Mutating a nanobody against a Hyphomicrobium DUF4258 protein

A tryptophan at the edge of an acidic stretch of loop was the most distinctive residue of the binding site on the target, a DUF4258 domain-containing protein from an unclassified Hyphomicrobium. The binder was a nanobody of 125 residues. All structures were predicted, and every effect on binding was computed from them, not measured.

Target sequence: MEQTTFKAICELIAQRKVRVSAHAFARCSKRGILTTEVIFGAAVGSPIEDYPDYHVGPAVLVLQYDGTNLPIHALWGLEKGTTEPAVLVTVYRPDRDEWTPDFRTRRR

Starting nanobody: QVQLVESGGGSVQAGGSLRLSCAASGSTSGLFLLGWFRQAPGKEREGVAALRTLTGKTYYADSVKGRFTVSLDNAKNTVYLQMNSLKPEDTALYYCAAADTITSRFDVPEKYDYWGQGTQVTVSA

This is the structural model for those sequences.
Amino acid sequence: MEQTTFKAICELIAQRKVRVSAHAFARCSKRGILTTEVIFGAAVGSPIEDYPDYHVGPAVLVLQYDGTNLPIHALWGLEKGTTEPAVLVTVYRPDRDEWTPDFRTRRR
Amino acid sequence: QVQLVESGGGSVQAGGSLRLSCAASGSTSGLFLLGWFRQAPGKEREGVAALRTLTGKTYYADSVKGRFTVSLDNAKNTVYLQMNSLKPEDTALYYCAAADTITSRFDVPEKYDYWGQGTQVTVSA
């Protein structure tokens, strides 16, 4: 799969056309993750999984690192039928039990 | 929040079929893992089947593979469990569960945030 969704997400972030979902906001607050770091870290992040057929709209899972150089996974998307904004759908810190040491590949 | 309501349980003779439904309501957009668990009297709750919403990928316990099918109707926010070739050992209280996890294993109850009330399935010999 080409990384078309990730390119669109990065373009929208550069234009400041971003929305943080209520779910992602709650997850960031609970986990001590700064949403501004997630938003502005995405362009230098690595897309690791692509979900072009997700029923809500195309989405991409992005490996990013926060301001203390700790890994995070951010799910970014576009709502079906829209060209903007880029939506931060959810964020979490990846678990070594579920991901390879580089946090790019699922162990199962 | 999220509410899950199961239906479709009942009694059936061995070899029969049942279809369970789980209707989800509330803030369902953040649910990335939808699962079915069951608990027989005197036993621990066990994972039966699940579906990841981002990909549609499905997972099954070995004891039900080939007999049970999990599916999702996104328009109705309803997950189904089609149970074919039922056996007496399938007798249990069946629970629908949902989680906001993208990565957790499907069969770990502690990873699920929302649970239904359960629907009884009884399979007679």

Numbering ran sequentially along each chain, not by an antibody scheme. In the starting model, the binder's CDR1 and CDR2 lay against strands carrying target Tyr51, Leu75 and Thr90. CDR3 stretched from target His23 and Arg27, on a helix, past Tyr92 to Glu98 and the tryptophan, Trp99. Each step mutated the baseline, meaning the best design so far, and was compared with it.

Our model estimated that T103F, in CDR3, greatly diminished binding. The threonine had hydrogen-bonded to target Glu98 and packed against Tyr92 and Trp99. Phenylalanine, which has no hydroxyl, only rested on Glu98, suggesting that this spot suited a small hydrogen-bond donor. The mutation was discarded.

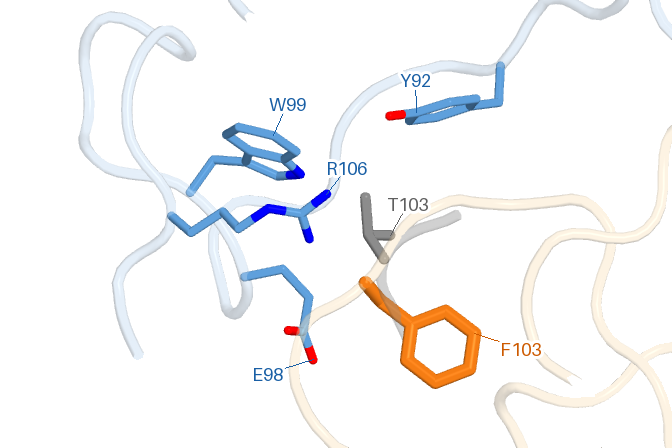
T103F with target Tyr92, Glu98, Trp99 and Arg106, showing the old side chain in gray, the new one in orange and target residues in blue. Dashes in these pictures mark polar contacts in a single prediction; the text counts only contacts that most of the models share.

Relative to the baseline, L54I in CDR2 made the predicted interaction much weaker and was dropped. Isoleucine touched the same target residues as leucine, Tyr51, Tyr54 and Leu75, while binder Ser104 lost its hydrogen bond to target Glu98. Branching nearer the backbone may have fitted poorly, but the contacts did not explain so large a loss.

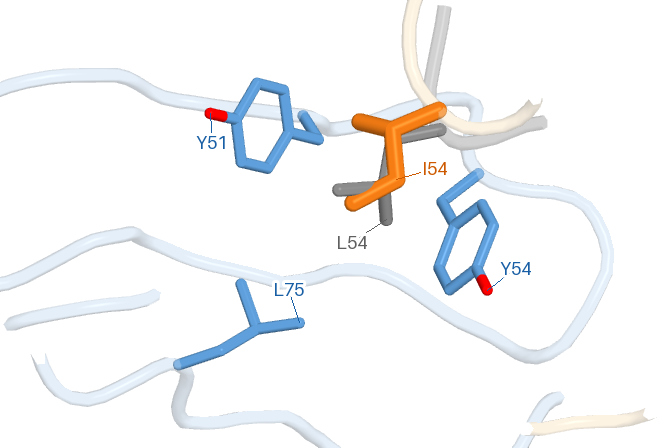
L54I with target Tyr51, Tyr54 and Leu75.

The double mutant G30F+R52D was classified as enhancing predicted affinity and became the baseline. In CDR1, glycine had only grazed target His23, whereas phenylalanine covered Ser21, His23 and Val89. In CDR2, aspartate removed a positive charge from beside target Arg106, though it made little contact in this model. Added packing and relieved repulsion were both plausible causes, and this step could not separate them.

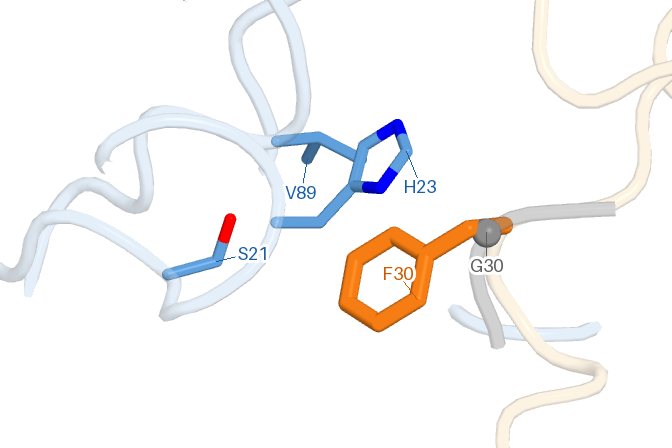
G30F with target Ser21, His23 and Val89.

With T101S in CDR3, the modelled hold on the target became tighter, and the mutation was kept. Neither threonine nor serine made more than slight contact with target Arg27, but neighbouring binder Asp100 gained backbone hydrogen bonds to target His23 and Arg27. Removing a methyl group may have let the loop settle against the helix.

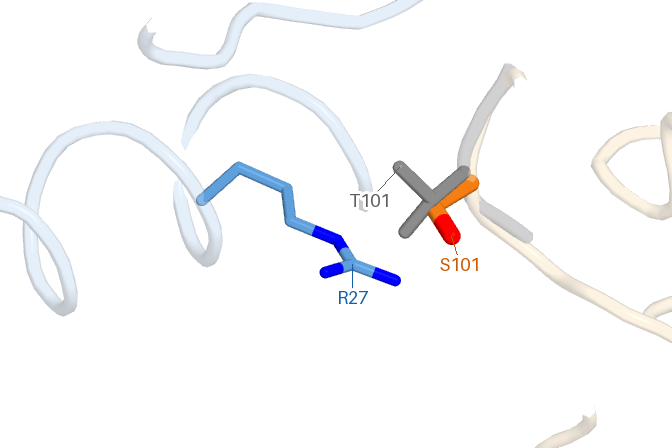
T101S with target Arg27.

Our model estimated that D100W, also in CDR3, sharply reduced binding, so the aspartate stayed. Tryptophan still packed on target His23 but gave up the salt bridge to Arg27 and the backbone hydrogen bonds to both residues. A bulky ring appeared ill suited to this polar spot.

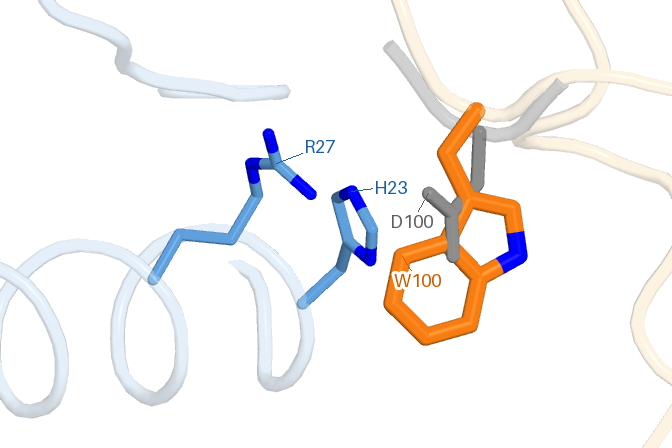
D100W with target His23 and Arg27.

Compared with the baseline, F32T in CDR1 gave a far weaker predicted interaction and was rejected. Phenylalanine had packed on target Leu75 and Thr90, while threonine scarcely reached Leu75. Binder Phe30 also left target Ser21 and Val89, suggesting that the ring at position 32 helped to seat the rest of CDR1.

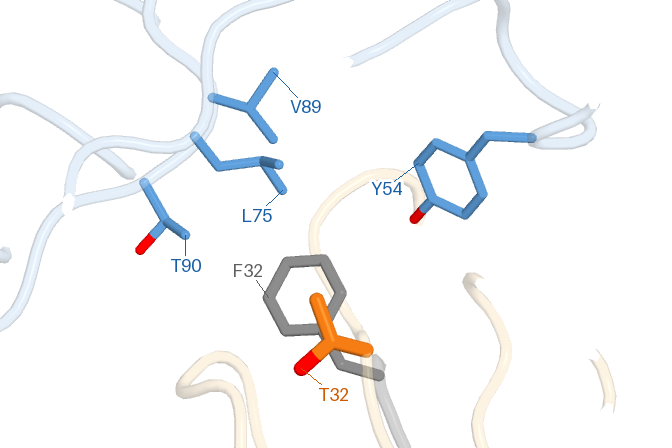
F32T with target Tyr54, Leu75, Val89 and Thr90.

The F30W mutant was classed as about neutral for computed affinity, and phenylalanine was retained. The larger ring kept target Val89 but exchanged Ser21 and His23 for Tyr54, Val56 and Leu75. This new packing may have offset losses elsewhere, including the hydrogen bond from binder Ser104 to target Arg106.

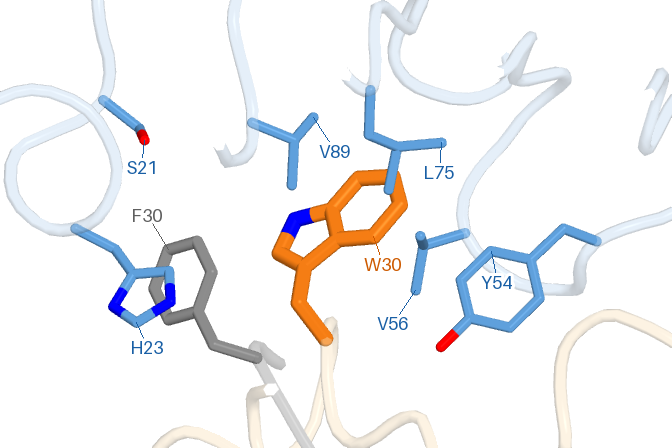
F30W with target Ser21, His23, Tyr54, Val56, Leu75 and Val89.

T103N left the predicted hold much looser and was not adopted. Although asparagine can donate hydrogen bonds, it merely packed on target Glu98, as phenylalanine had. Polarity alone was apparently insufficient, and the reach and geometry of the threonine hydroxyl probably mattered.

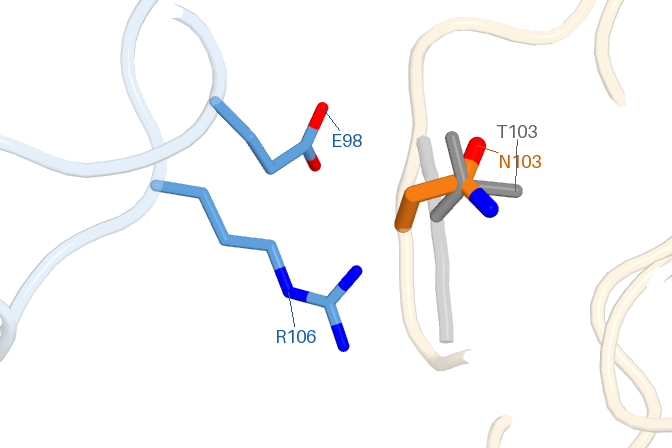
T103N with target Glu98 and Arg106.

By our model's estimate, I102Y in CDR3 greatly diminished binding, and it was set aside. Isoleucine had packed on target Tyr92. Tyrosine also reached Glu98 and Trp99 and hydrogen-bonded to Arg106, but binder Phe30 lost target Ser21 and Val89, and binder Thr55 lost target Tyr51. The ring seemed to gain its local contacts by displacing the other loops.

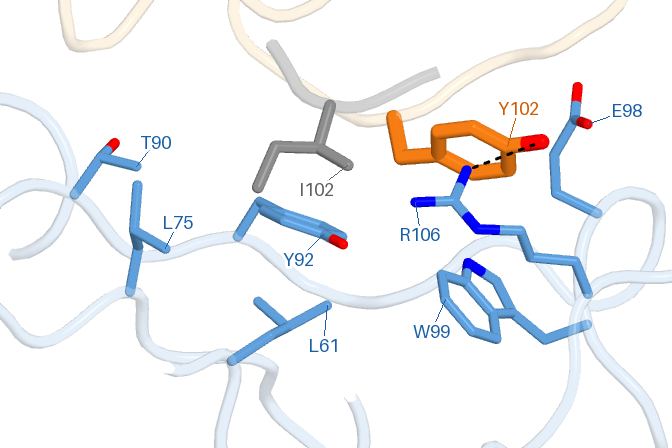
I102Y with target Leu61, Leu75, Thr90, Tyr92, Glu98, Trp99 and Arg106.

Relative to the baseline, L54Y weakened the predicted interaction, so leucine remained. The new ring kept target Tyr51 and Tyr54 and added Leu75. However, binder Ser29 lost its backbone hydrogen bond to target Tyr54, and binder Phe30 slid from target Ser21 and Val89 to Thr90. Extra bulk in CDR2 probably shifted CDR1.

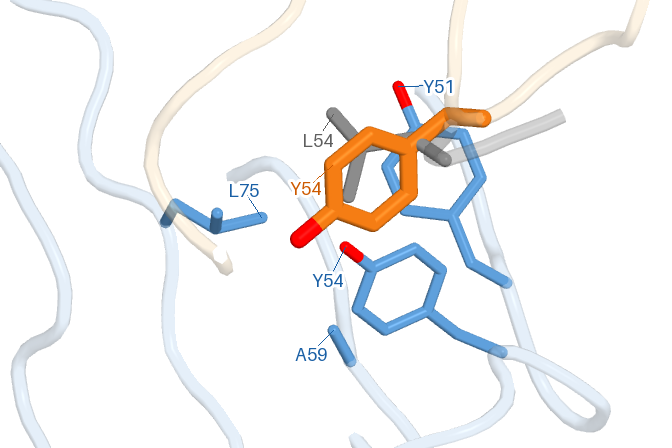
L54Y with target Tyr51, Tyr54, Ala59 and Leu75.

T55E, in CDR2, was classified as reducing predicted affinity and was discarded. Like threonine, glutamate packed on target Tyr51, but it also brought a negative charge close to target Glu49. Repulsion was a likely contributor, and binder Ser104 also lost its bond to target Arg106.

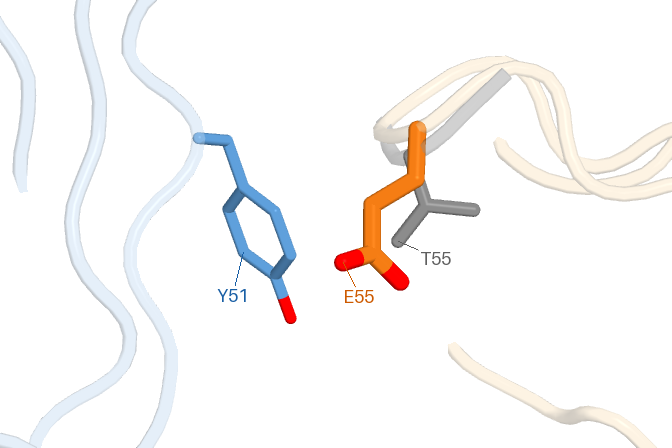
T55E with target Tyr51.

After F30Y+D100S, the modelled hold was neither appreciably tighter nor looser, and the baseline stood. Tyrosine reproduced the phenylalanine's packing on target Ser21, His23 and Val89. Serine gave up the aspartate's salt bridge and His23 contacts but hydrogen-bonded to target Arg27, as binder Ser101 now did too. Small polar groups could apparently substitute for the charge, although the pairing might have hidden opposing effects.

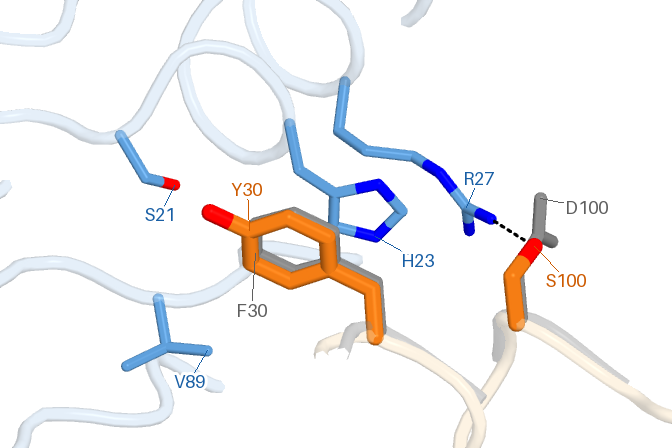
F30Y+D100S with target Ser21, His23, Arg27 and Val89.

Our model estimated that R105N in CDR3 boosted binding, and it was carried forward. The arginine had formed a salt bridge with target Asp97 but sat close to the like charge of Arg108. Asparagine hydrogen-bonded to target Glu98, Arg108 and the Asp97 backbone. Target Arg108 also gained packing from binder Ser104 and Phe106, and a hydrogen bond to its backbone from binder Lys57. A neutral amide seemed better suited to this patch of mixed charge.

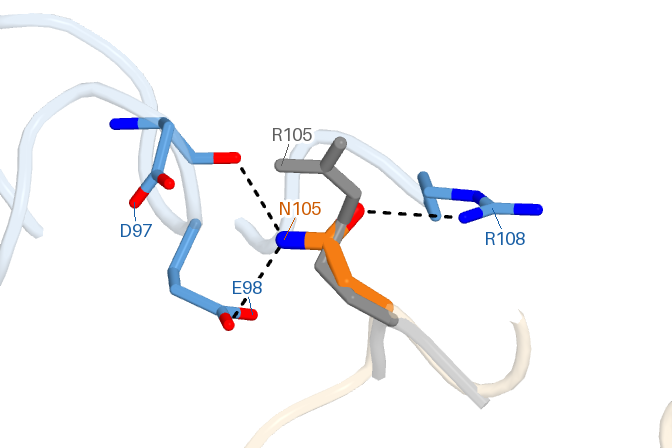
R105N with target Asp97, Glu98 and Arg108.

Against this baseline, F32L made the predicted interaction much weaker and was dropped. Leucine only brushed target Tyr54, Leu75 and Thr90, and binder Phe30 again left target Ser21 and Val89. Together with F32T, this suggested that the position needed the ring's size and shape as well as its hydrophobicity.

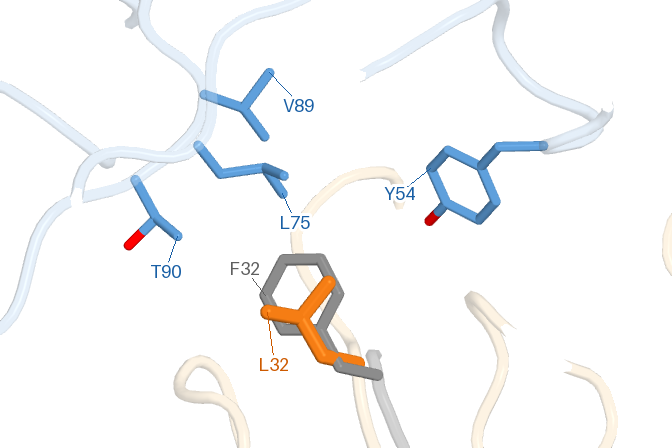
F32L with target Tyr54, Leu75, Val89 and Thr90.

The CDR3 double mutant S104E+D107Y was classed as strongly reducing computed affinity and was rejected. Glutamate formed a salt bridge with target Arg106 but lost the serine's contacts with Glu98 and Arg108, while binder Asp52 lost the salt bridge it had by then formed with target Arg106. Tyrosine gave up the aspartate's salt bridge to target Arg108 and found no stable partner. Either mutation could have been responsible.

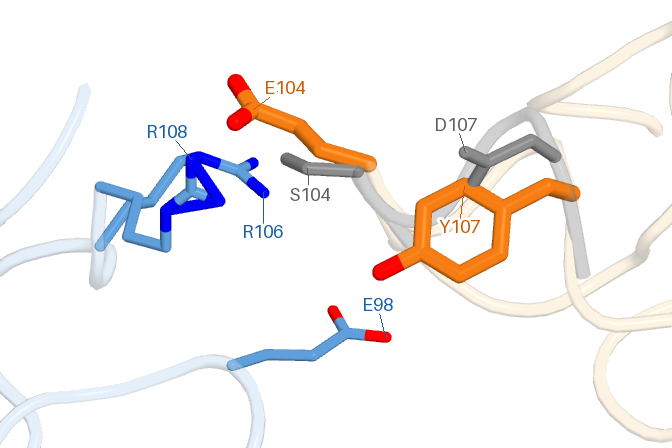
S104E+D107Y with target Glu98, Arg106 and Arg108.

F30R left the predicted hold about the same and was not taken up. Arginine lost target Ser21 and approached the positive Arg19, yet still packed on His23 and Val89. Its long aliphatic stem presumably stood in for the ring.

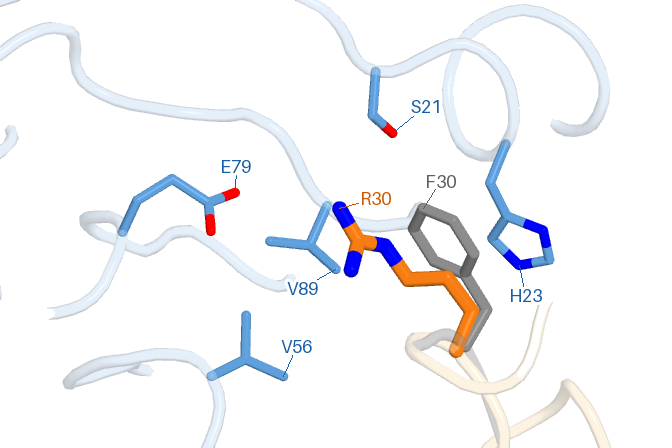
F30R with target Ser21, His23, Val56, Glu79 and Val89.

Our model estimated that D52N+S101L greatly diminished binding, and neither mutation was kept. Uncharged asparagine lost the salt bridge to target Arg106. Leucine traded the hydrogen bond that serine by now made to target Arg27 for packing on Tyr92, and the backbone of binder Asp100 also released Arg27. Polar links to both arginines were lost together, so the cost could not be apportioned.

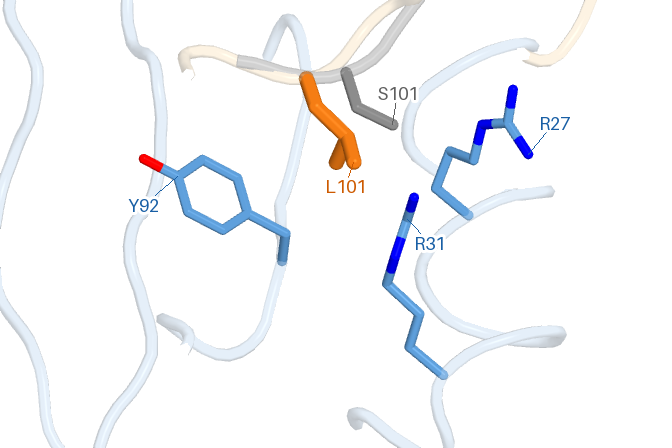
S101L with target Arg27, Arg31 and Tyr92.

Relative to the baseline, L54I+S101D gave a weaker predicted interaction and was discarded. Aspartate replaced the serine's hydrogen bond with salt bridges to target Arg27 and Arg31. Isoleucine kept target Tyr51 and Tyr54 but lost Leu75, and the salt bridge from binder Asp52 to target Arg106 disappeared. L54I had fared badly alone and was the likelier cause, leaving the value of S101D unresolved.

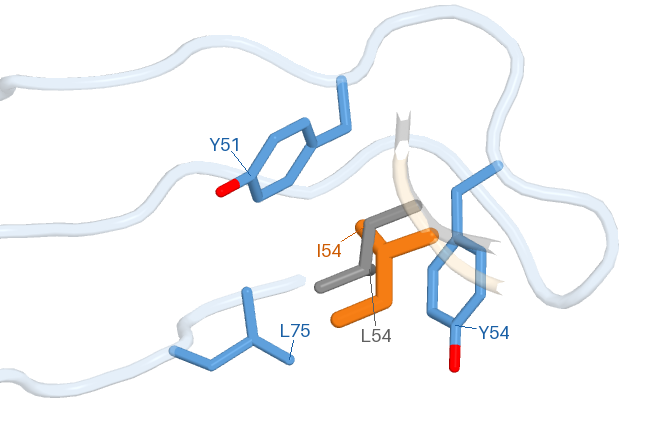
L54I with target Tyr51, Tyr54 and Leu75.

T55I was classified as strongly reducing predicted affinity, so threonine stayed. Isoleucine kept target Tyr51 and added Arg106, but binder Leu54 left target Leu75 and binder Ser104 left target Arg108. Since glutamate had also fared worse here, the position may have had little room for a larger side chain, whatever its charge.

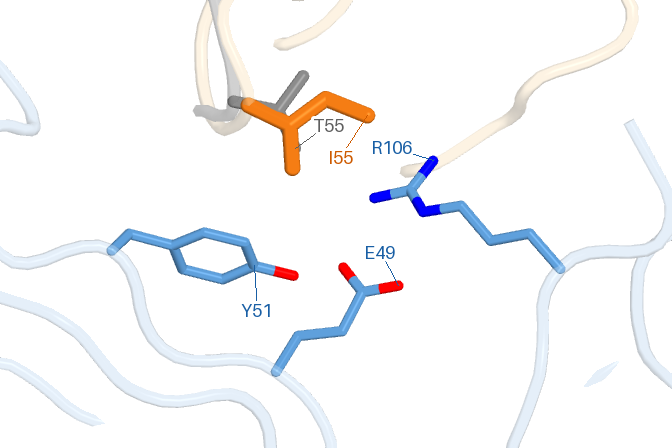
T55I with target Glu49, Tyr51 and Arg106.

The best design overall carried G30F+R52D+T101S+R105N. It was predicted to bind far better than the starting nanobody, and its interface was modelled with confidence.

Final nanobody: QVQLVESGGGSVQAGGSLRLSCAASGSTSFLFLLGWFRQAPGKEREGVAALDTLTGKTYYADSVKGRFTVSLDNAKNTVYLQMNSLKPEDTALYYCAAADSITSNFDVPEKYDYWGQGTQVTVSA

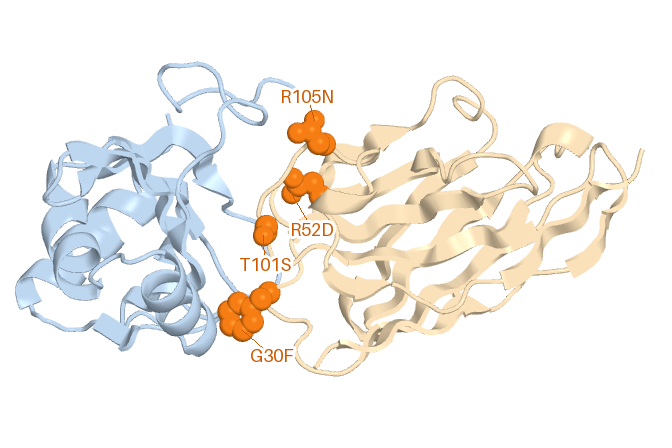
The final complex, with the target in pale blue, the binder in pale orange and side chains that differ from the start as orange spheres.

On the target's strands, the predictions favored closely fitted packing: binder Phe32 on Leu75 and Thr90, Leu54 on Tyr51, Tyr54 and Leu75, a small Thr55 on Tyr51, and Ile102 on Tyr92. Binder position 30 was more permissive, accepting several large side chains that reached target Val89. Around the charged residues, the predictions favored compact polar groups: binder Asp100 and Ser101 at target Arg27, Thr103 and Ser104 at Glu98, and a neutral Asn105 between Glu98 and Arg108. Binder Asp52 and Asp107 paired with target Arg106 and Arg108, although neither was tested alone. The models argued against shrinking binder position 32, reshaping 54, enlarging 55, 100, 102 or 103, and placing like charges beside target Glu49, Arg106 or Arg108. Added local contacts were not enough when the other loops lost their own.